The target is the inhibitor I9 domain of Subtilisin-like protease 9 from Arthroderma otae, and the binder is a nanobody of 123 residues. Every structure here is modelled, and every change in binding reflects the score a structure prediction model gives the interface; nothing is measured.

Target sequence: SYIVVMKGAVTEAEFKDHQVWASRIHRRSKRDGAADGLDGLKTTFDFQGFKAYCGTFDKESIERITRSSDVDYVEADRVVKM

Starting design: QVQLQESGGGLVQAGGSLRLSCTTSGLTFRSYVVSWFRQAPGEEREFVGAIFGPYGNTDYADSVKGRFTISRDNAKNTFYLQMNSLKTEDTAVYYCAAGRIFGLRRAEEYAYWGQGTQVTVSS

The two are predicted to dock like this:
Amino acid sequence: SYIVVMKGAVTEAEFKDHQVWASRIHRRSKRDGAADGLDGLKTTFDFQGFKAYCGTFDKESIERITRSSDVDYVEADRVVKM
Amino acid sequence: QVQLQESGGGLVQAGGSLRLSCTTSGLTFRSYVVSWFRQAPGEEREFVGAIFGPYGNTDYADSVKGRFTISRDNAKNTFYLQMNSLKTEDTAVYYCAAGRIFGLRRAEEYAYWGQGTQVTVSS
């Protein structure tokens, strides 16, 4: 599970476009069998300029997402395992 | 291990000001949120406000908006709650908590809690 944080300059429209793109990456990976049991993008957060989402992605997919110019950083979602 | 410790509580007259501190250790996860909650006797914990994101985004409960301000000092691993124009209904134990952004206002979504500091506002 991962949290993806967008750069501060990313607009609402760009964030929505990114979500579509990230979901497409996941669907392709799932079709190829690499993402068995993974859900892709799950929950979004967009509040007062802070834009992020969480999801379950295979390693190759999250590496592609991390390289997006719209992404500030990606972290493993360890805190939520409480 | 993540630890949080509140300080700065006390007795203050209505209309006065007080600044609470929350010193943290072990918060290495960048996507965390730090929030203040408060609890009066016999009541559930109430969201007060939160600070999150790399630029210090904030969110406040309507009951404190305009009167309370949350800030942070990253060099000291410390978060502050500046409370101005205090009212008797602000009397409570104040807690700082750390958790994930996706449950911002919900106390049950916070994994780490301080022990609390008492704030008492007299008329």

Residues are numbered sequentially along each chain. The modelled site on the target is a strand surface rich in aromatic residues, chiefly Phe45, Phe47 and Phe50, flanked by the acidic residues Asp72, Glu75 and Asp77 and by the basic Arg78 and Lys81. All three binding loops of the nanobody reach it. In CDR1, Phe29 packs against target Ile3, Glu75, Asp77 and Val79, while Arg30 and Ser31 hydrogen-bond to Glu75. In CDR2, Phe52 covers the three phenylalanines and Asn57 bonds to the backbone of Gln48. In CDR3, Phe102 is the most buried-looking contact, touching Ile3, Thr43, Thr44, Phe45, Ala52, Tyr53 and Cys54, and Arg100 forms a salt bridge with Asp77.

The first variant combines p.Phe52Pro and p.Tyr55Arg in CDR2 with p.Glu109Ser in CDR3. Phe52 packs on target Phe45, Phe47 and Phe50; Tyr55 and Glu109 have no steady contact. The variant is inferior by the score, and the starting design remains the running best. The model gives no reliable placement for the new residues. Proline is smaller than phenylalanine and probably covers less of the aromatic patch, but the three substitutions cannot be separated.

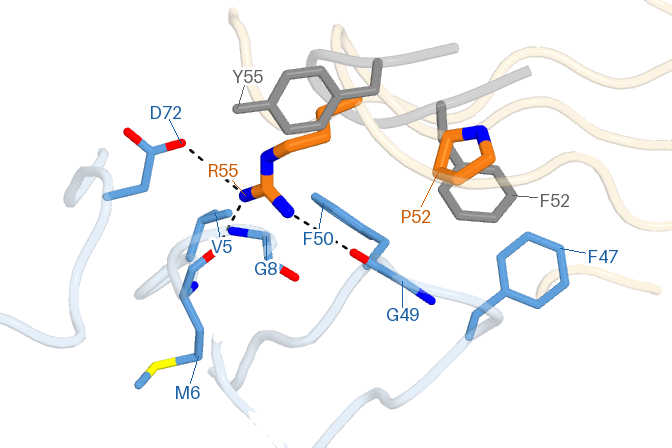
p.Phe52Pro and p.Tyr55Arg near target Phe47, Phe50 and Asp72, with the old side chains in gray, the new ones in orange and the target's residues in blue. Throughout, dashed lines are the polar contacts of just the one model drawn; the text counts only contacts that most of the models share.

The next variant carries two CDR2 substitutions, p.Pro54Tyr and p.Asn57Pro. Pro54 packs on target Phe50, and the side chain of Asn57 hydrogen-bonds to the backbone of Gln48. The pair is predicted to be deleterious, so the running best is unchanged. Tyr54 only grazes Tyr73, whereas Pro57 packs on Phe47, Gln48 and Phe50. In CDR3, Ile101 loses Phe45 and Leu104 loses Phe47. The bulk of tyrosine at position 54 may fit poorly, though the pairing leaves this open.

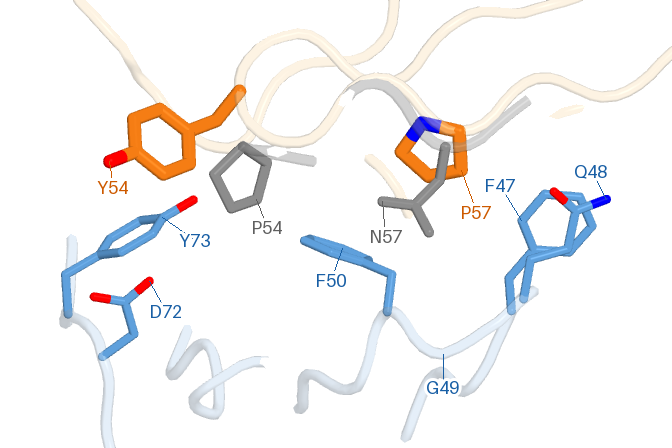
p.Asn57Pro and p.Pro54Tyr beside target Phe47, Gln48, Phe50 and Tyr73.

Here p.Phe29Arg in CDR1 joins p.Asn57Tyr in CDR2. Phe29 lies against target Ile3, Glu75, Asp77 and Val79, and Asn57 holds the Gln48 backbone. The modelled interface deteriorates, and the starting design stays in place. Arg29 packs on Glu75 and Ala76 and bonds to the backbone of Ala76, but it sits close to Arg78. Tyr57 packs on Gln48 and Phe50, while Thr58 loses its backbone bond to Gln48 and Leu104 its packing on Phe45 and Phe47. Repulsion between the two arginines is a plausible part of the cost.

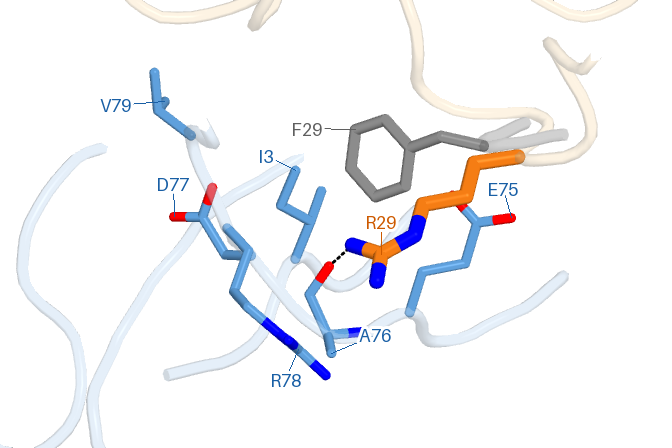
p.Phe29Arg near target Glu75, Ala76, Arg78 and Val79.

Another variant brings together p.Tyr55Ile in CDR2 and p.Gly99Tyr and p.Ile101Val in CDR3. Tyr55 has no steady contact, Gly99 lightly meets target Val79, and Ile101 packs on Phe45 and Phe50. The result is predicted to be strongly damaging, and the running best stands. No trustworthy pose shows where the new side chains go. Valine is slightly smaller than isoleucine and may fill the aromatic surface less well, but that alone need not account for so large a drop.

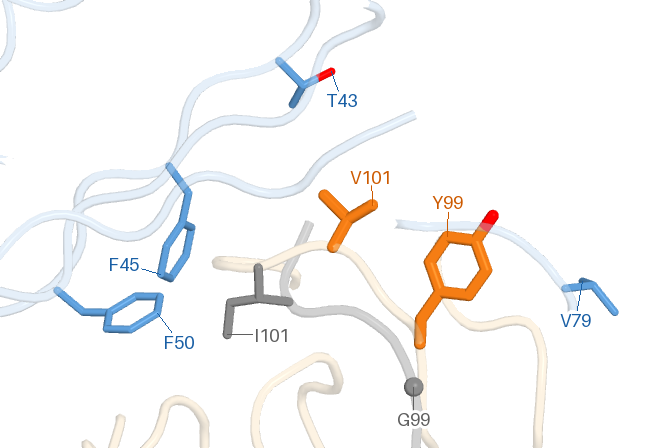
p.Ile101Val and p.Gly99Tyr near target Phe45, Phe50 and Val79.

One substitution in each loop makes up the following variant: p.Arg30Leu, p.Asn57Ser and p.Ala111Ile. Arg30 packs on target Tyr73 and Glu75 and makes a backbone hydrogen bond to Glu75; Asn57 bonds to the Gln48 backbone; Ala111 touches Met82. The variant is inferior by the score and is not kept. Its contacts cannot be read with confidence. Leucine lacks the positive charge that suits a neighbor such as Glu75, which may contribute.

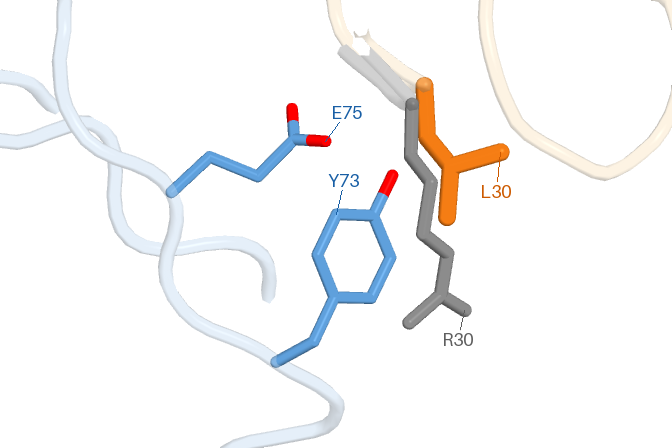
p.Arg30Leu beside target Tyr73 and Glu75.

Three CDR2 substitutions come next: p.Phe52Met, p.Tyr55Arg and p.Asn57Ile. They replace the phenylalanine on target Phe45, Phe47 and Phe50, the tyrosine without a steady contact, and the asparagine bonded to the Gln48 backbone. The modelled interface improves, and this variant becomes the running best. Arg55 forms a salt bridge with Asp72, bonds to the backbone of Met6 and packs on Phe50. Met52 keeps Phe45 and Phe47, and Ile57 packs on Phe47, Gln48 and Phe50. Ala111 gains Lys81, while Phe29 loses Glu75 and Ile101 loses Phe45. The new pairing of opposite charges at Asp72 is a likely contributor, though the three changes arrive together.

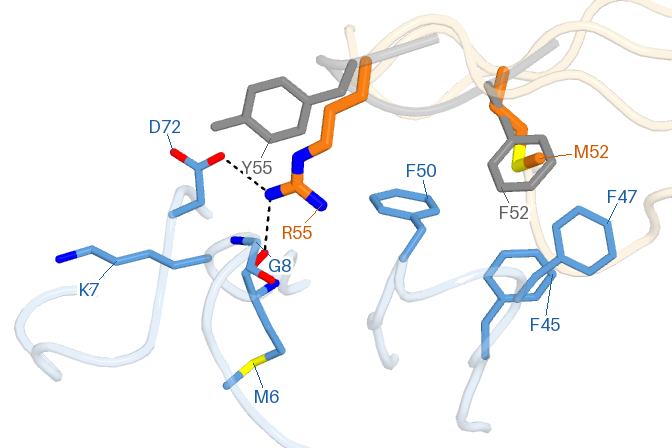
p.Phe52Met and p.Tyr55Arg near target Met6, Phe45, Phe47, Phe50 and Asp72.

From this new base, p.Ser31Thr in CDR1 is combined with p.Arg55Tyr and p.Ile57Asn, which restore two starting residues in CDR2. Ser31 packs on target Ile3 and hydrogen-bonds to Tyr73 and Glu75; Arg55 and Ile57 have the contacts just described. The combination is predicted to destabilize the complex, and the running best holds. Thr31 preserves every contact of Ser31. Tyr55 still packs on Phe50 and bonds to Asp72, but without a salt bridge, and Asn57 returns to the Gln48 backbone. Ile101 regains Phe45, while Arg100 loses its packing on Asp77. The lost charge at position 55 is a reasonable suspect.

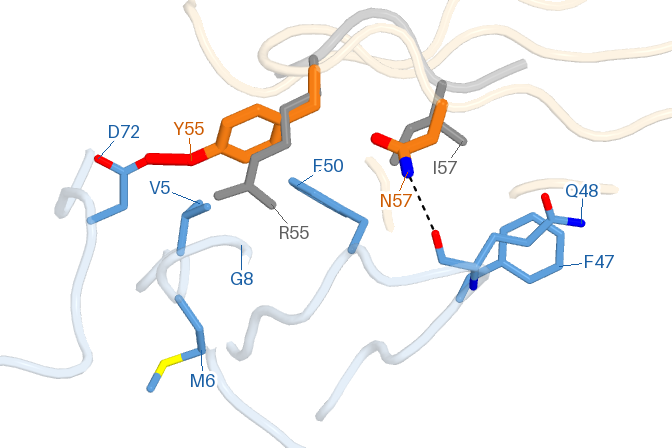
p.Arg55Tyr and p.Ile57Asn near target Met6, Phe47, Gln48, Phe50 and Asp72.

The same p.Arg55Tyr then appears with p.Leu104Gly in CDR3. Arg55 pairs with target Asp72, and Leu104 packs on Phe45 and Phe47. By the score this variant is inferior, so it is set aside. Tyr55 keeps the Met6 backbone bond, the Phe50 packing and a hydrogen bond to Asp72, and Pro54 gains Tyr73. Gly104, however, makes no steady contact. Glycine has no side chain with which to cover the phenylalanines, and tyrosine brings no positive charge; either could weigh on the result.

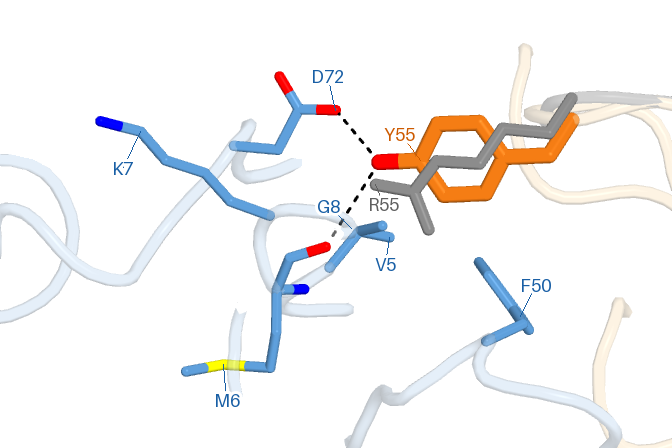
p.Arg55Tyr beside target Met6, Phe50 and Asp72.

A CDR3 variant unites p.Gly99Lys, p.Phe102Val and p.Glu109Asp. Gly99 brushes target Val79, Phe102 makes its broad set of contacts from Ile3 to Cys54, and Glu109 lies at the edge of Lys81. The prediction is strongly deleterious, leaving the running best as it was. The pose is too uncertain to assign new contacts. Valine is much smaller than phenylalanine and has no ring, so a loss of packing at position 102 seems likely.

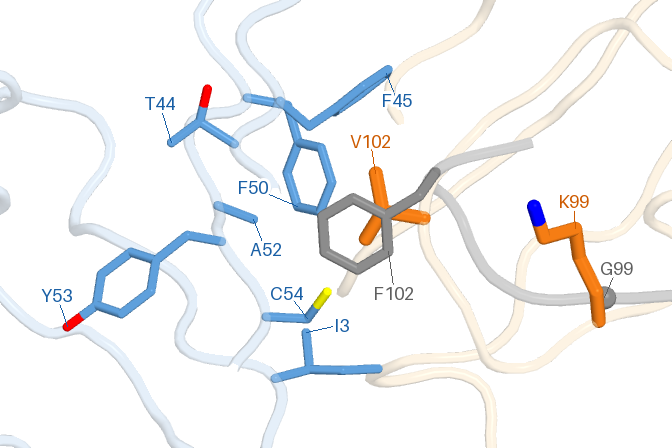
p.Phe102Val and p.Gly99Lys near target Ile3, Thr44, Phe45, Ala52, Tyr53 and Cys54.

All three loops change again with p.Phe29Trp, p.Asp59Tyr and p.Gly99Pro. In the running best, Phe29 packs on target Val79, Asp59 rests on Phe47, and Gly99 just reaches Val79. This variant is far inferior by the score and goes no further. The model does not commit to a pose, so the contacts offer no explanation and none of the three can be singled out.

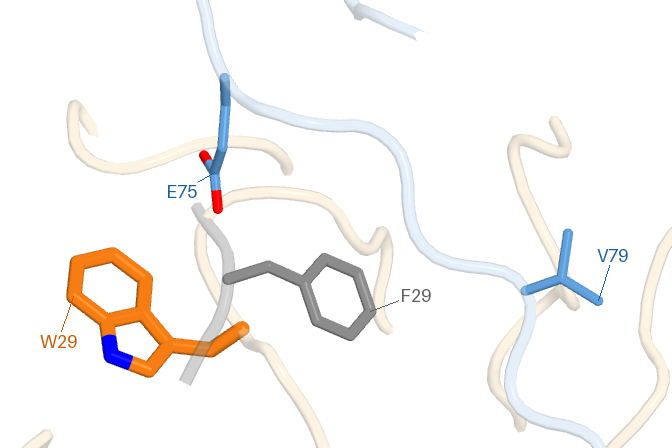
p.Phe29Trp near target Glu75 and Val79.

Two arginines are replaced in the variant with p.Arg30Thr and p.Arg55Tyr. Arg30 packs on target Tyr73 and Glu75 and bonds to Glu75 through its backbone; Arg55 holds Asp72, Phe50 and the Met6 backbone. The pair is predicted to be severely damaging, and the running best survives. Thr30 still packs on Tyr73, with a backbone bond to it and a side-chain bond to Glu75, but Tyr55 only skims Gly8 and Asp72. Removing two positive charges beside acidic residues probably costs favorable attraction.

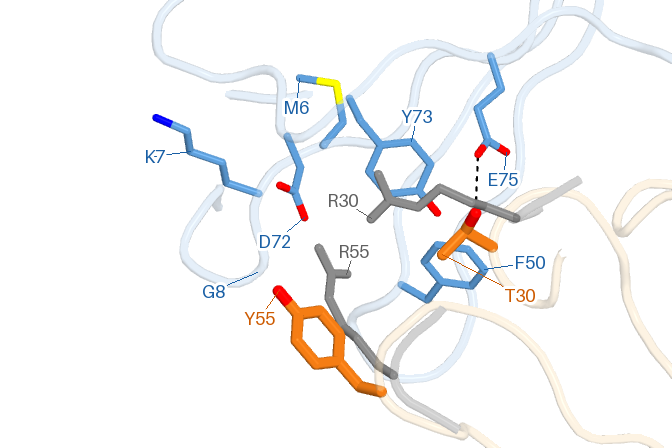
p.Arg55Tyr and p.Arg30Thr near target Met6, Phe50, Asp72, Tyr73 and Glu75.

The variant that follows contains p.Ser31Asp in CDR1, p.Asp59Ile in CDR2 and p.Leu104Ile in CDR3. Ser31 touches target Ile3 and hydrogen-bonds to Tyr73 and Glu75, Asp59 packs on Phe47, and Leu104 packs on Phe45 and Phe47. The modelled interface deteriorates sharply, so nothing is carried forward. No dependable contacts emerge. An aspartate placed near Glu75 would probably meet repulsion, although the other two substitutions may matter as well.

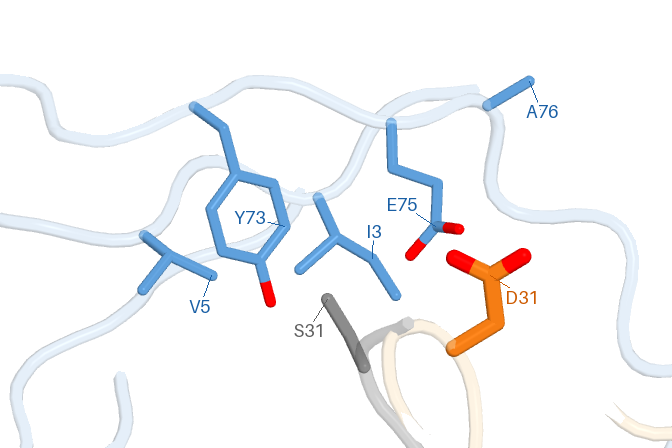
p.Ser31Asp near target Ile3, Tyr73 and Glu75, with the variant laid onto the earlier design's pose.

Two hydrophobic residues are exchanged for others in p.Ile57Phe and p.Ile101Val. Ile57 packs on target Phe47, Gln48 and Phe50, and Ile101 on Phe50. This is predicted to be highly deleterious, and the running best is retained. The new side chains have no confident placement. Since both positions remain nonpolar, a change in size is the more likely problem, but the contacts cannot confirm it.

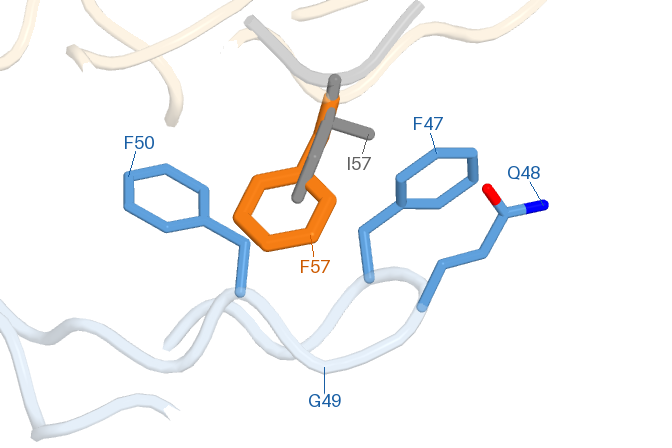
p.Ile57Phe beside target Phe47, Gln48 and Phe50.

CDR2 alone changes in the variant with p.Arg55Ile and p.Ile57Leu. Arg55 forms the salt bridge to target Asp72, and Ile57 packs on Phe47, Gln48 and Phe50. The variant is inferior by the score and is dropped. Ile55 packs only on Phe50, Leu57 keeps Phe47 and Gln48 but loses Phe50, and Ala111 loses Lys81. A neutral isoleucine cannot replace the charge pairing with Asp72, which probably explains part of the decline.

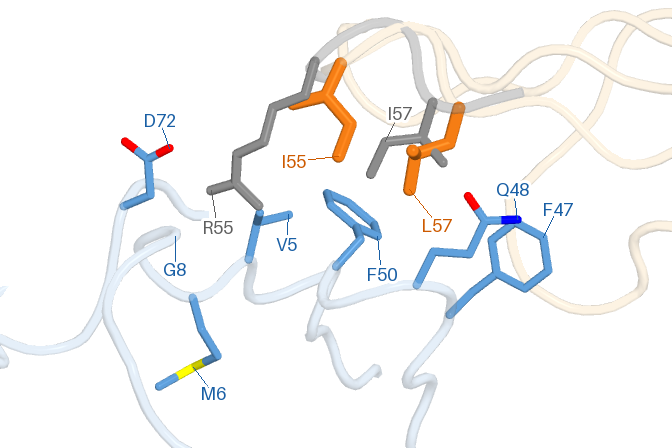
p.Arg55Ile and p.Ile57Leu near target Met6, Phe47, Gln48, Phe50 and Asp72.

In CDR3, p.Arg100Tyr is paired with p.Phe102Val. Arg100 packs on target Asp77 and Val79 and forms a salt bridge with Asp77, while Phe102 spans Ile3 to Cys54. The variant is predicted to be deleterious, and the running best persists. Tyr100 finds Ile3, Asp77, Val80 and Met82 and hydrogen-bonds to Asp77, but Val102 retains only Phe45. Met52 loses Phe45, Arg55 loses Phe50, and Ala111 loses Lys81. The smaller valine probably leaves much of the surface uncovered, whatever the tyrosine adds.

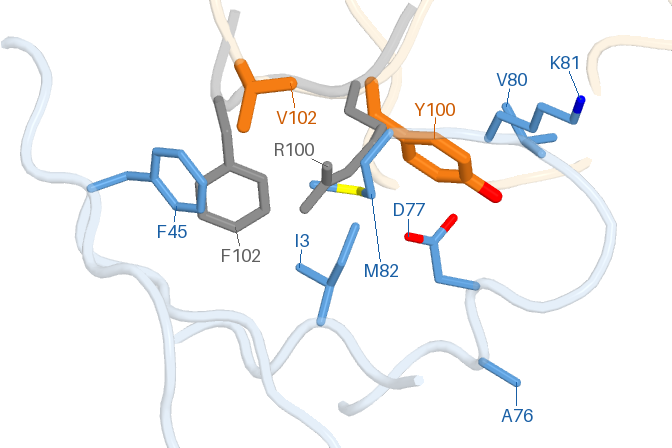
p.Phe102Val and p.Arg100Tyr near target Ile3, Phe45, Asp77, Val80 and Met82.

Next, p.Ser31Thr returns, this time with p.Gly53Trp in CDR2. Ser31 packs on target Ile3 and bonds to Tyr73 and Glu75; Gly53 has no steady contact. The variant is predicted to be strongly beneficial and becomes the running best. Thr31 repeats the contacts of Ser31, and Trp53 barely meets Phe50. Elsewhere, Phe29 gains Arg78, Pro54 gains Tyr73 and Ile101 regains Phe45, while Ala111 loses Lys81. Tryptophan adds a large nonpolar surface near Phe50, but these modest contacts do not fully explain so large a gain.

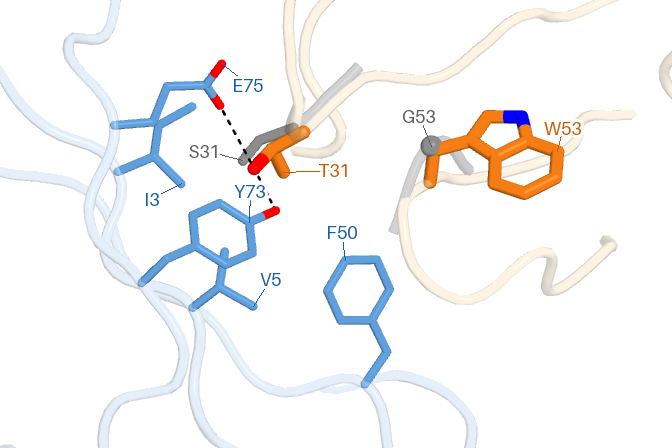
p.Ser31Thr and p.Gly53Trp near target Ile3, Phe50, Tyr73 and Glu75.

On that background, p.Arg30Ile in CDR1 meets p.Pro54Phe in CDR2. Arg30 packs on target Tyr73 and makes its backbone bond to Glu75, and Pro54 packs on Phe50 and Tyr73. The outcome is far inferior by the score, and the substitutions are discarded. Ile30 packs on Ile3 instead, without the Glu75 bond. Phe54 touches Ile3, Val5, Phe50, Tyr73 and Glu75, but Thr31 loses its bond to Tyr73. Added hydrophobic contact evidently does not offset the other changes, among which the lost positive charge near Glu75 may count.

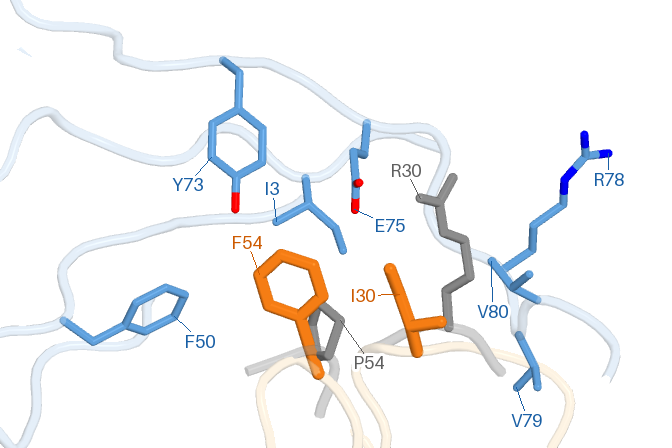
p.Arg30Ile and p.Pro54Phe near target Ile3, Phe50, Tyr73 and Glu75, with the old binder laid onto the new pose.

A further variant combines p.Phe29Tyr in CDR1 with p.Leu104Phe in CDR3. Phe29 packs on target Arg78 and Val79, and Leu104 has no steady contact in the running best. The pair is predicted to be advantageous and is carried forward. Tyr29 keeps both contacts, and Phe104 now packs on Phe45, although Ile57 loses Gln48. The larger aromatic side chain at position 104 plausibly helps by reaching Phe45, but the separate effect of Tyr29 is unknown.

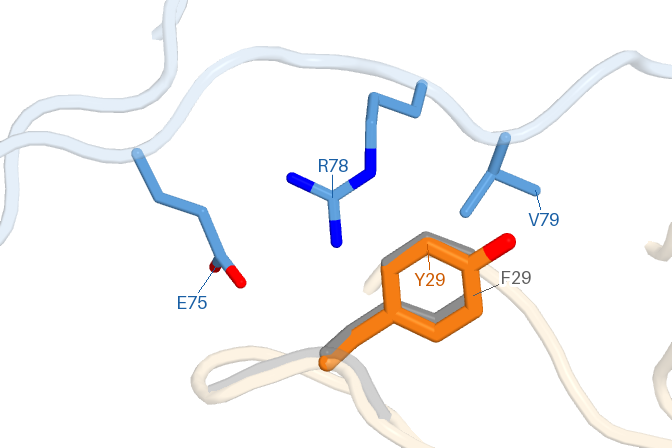
p.Phe29Tyr beside target Arg78 and Val79.

Then p.Ile101Arg and p.Tyr110Pro alter CDR3. Ile101 packs on target Phe45 and Phe50, while Tyr110 has no steady contact. The variant is predicted to be strongly destabilizing, and the running best remains. No reliable pose is available. A charged arginine is poorly suited to a nonpolar place between phenylalanines, a likely but unisolated cause.

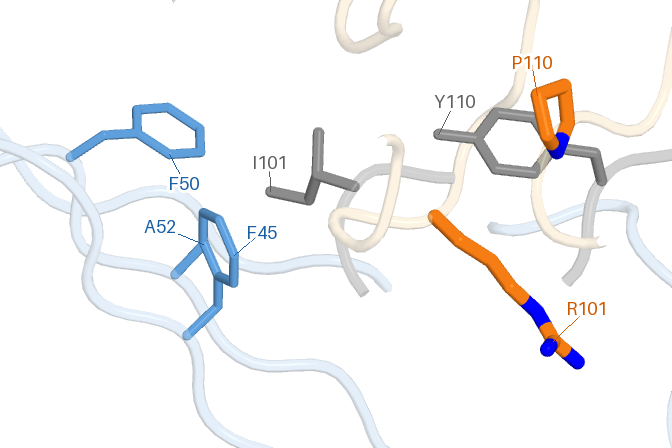
p.Ile101Arg and p.Tyr110Pro near target Phe45 and Phe50.

The overall best is therefore the variant that introduced Tyr29 and Phe104. It differs from the starting design by p.Phe29Tyr, p.Ser31Thr, p.Phe52Met, p.Gly53Trp, p.Tyr55Arg, p.Asn57Ile and p.Leu104Phe, and is far superior by the score, with a confidently modelled interface.

Final design: QVQLQESGGGLVQAGGSLRLSCTTSGLTYRTYVVSWFRQAPGEEREFVGAIMWPRGITDYADSVKGRFTISRDNAKNTFYLQMNSLKTEDTAVYYCAAGRIFGFRRAEEYAYWGQGTQVTVSS

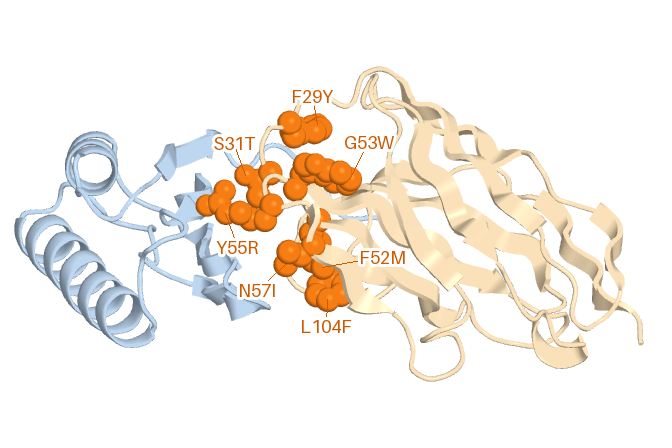
The whole final complex, with the target in pale blue, the binder in pale orange and the side chains that differ from the start as orange spheres.

For this target, the predictions favor a binder that covers the phenylalanine patch with fitted nonpolar side chains and meets the acidic rim with positive charge. In CDR3, Phe102 spans the strands and Ile101 packs on Phe45 and Phe50; every variant that changes either scores worse, even with valine, though always in company. Phenylalanine at 104 appears in a favorable pair, whereas glycine and isoleucine appear in unfavorable ones.

In CDR2, Met52 and Ile57 suit Phe47 in the final model, and the other residues tried at 57 after isoleucine all accompany losses. Pro54 is best left alone on present evidence, since both larger aromatics coincide with declines. Trp53 belongs to a strongly favorable pair, for reasons the contacts only partly show.

Charge matters at the edges. Arg55 faces Asp72, and replacing it with tyrosine or isoleucine never helps; Arg100 faces Asp77, and Arg30 lies near Glu75. In the final model Glu109 also pairs with Lys81. In CDR1, threonine or serine at 31 can bond to Tyr73 and Glu75, while an aromatic residue at 29 rests near Arg78 and Val79, with tyrosine in a favorable pair but tryptophan in a poor one.

What the predictions disfavor is arginine at 29 close to Arg78, an acidic residue at 31 beside Glu75, a charge at 101 among the phenylalanines, and any of the replacements tried for Gly99. Because each variant carries several substitutions, these remain leads for testing one at a time.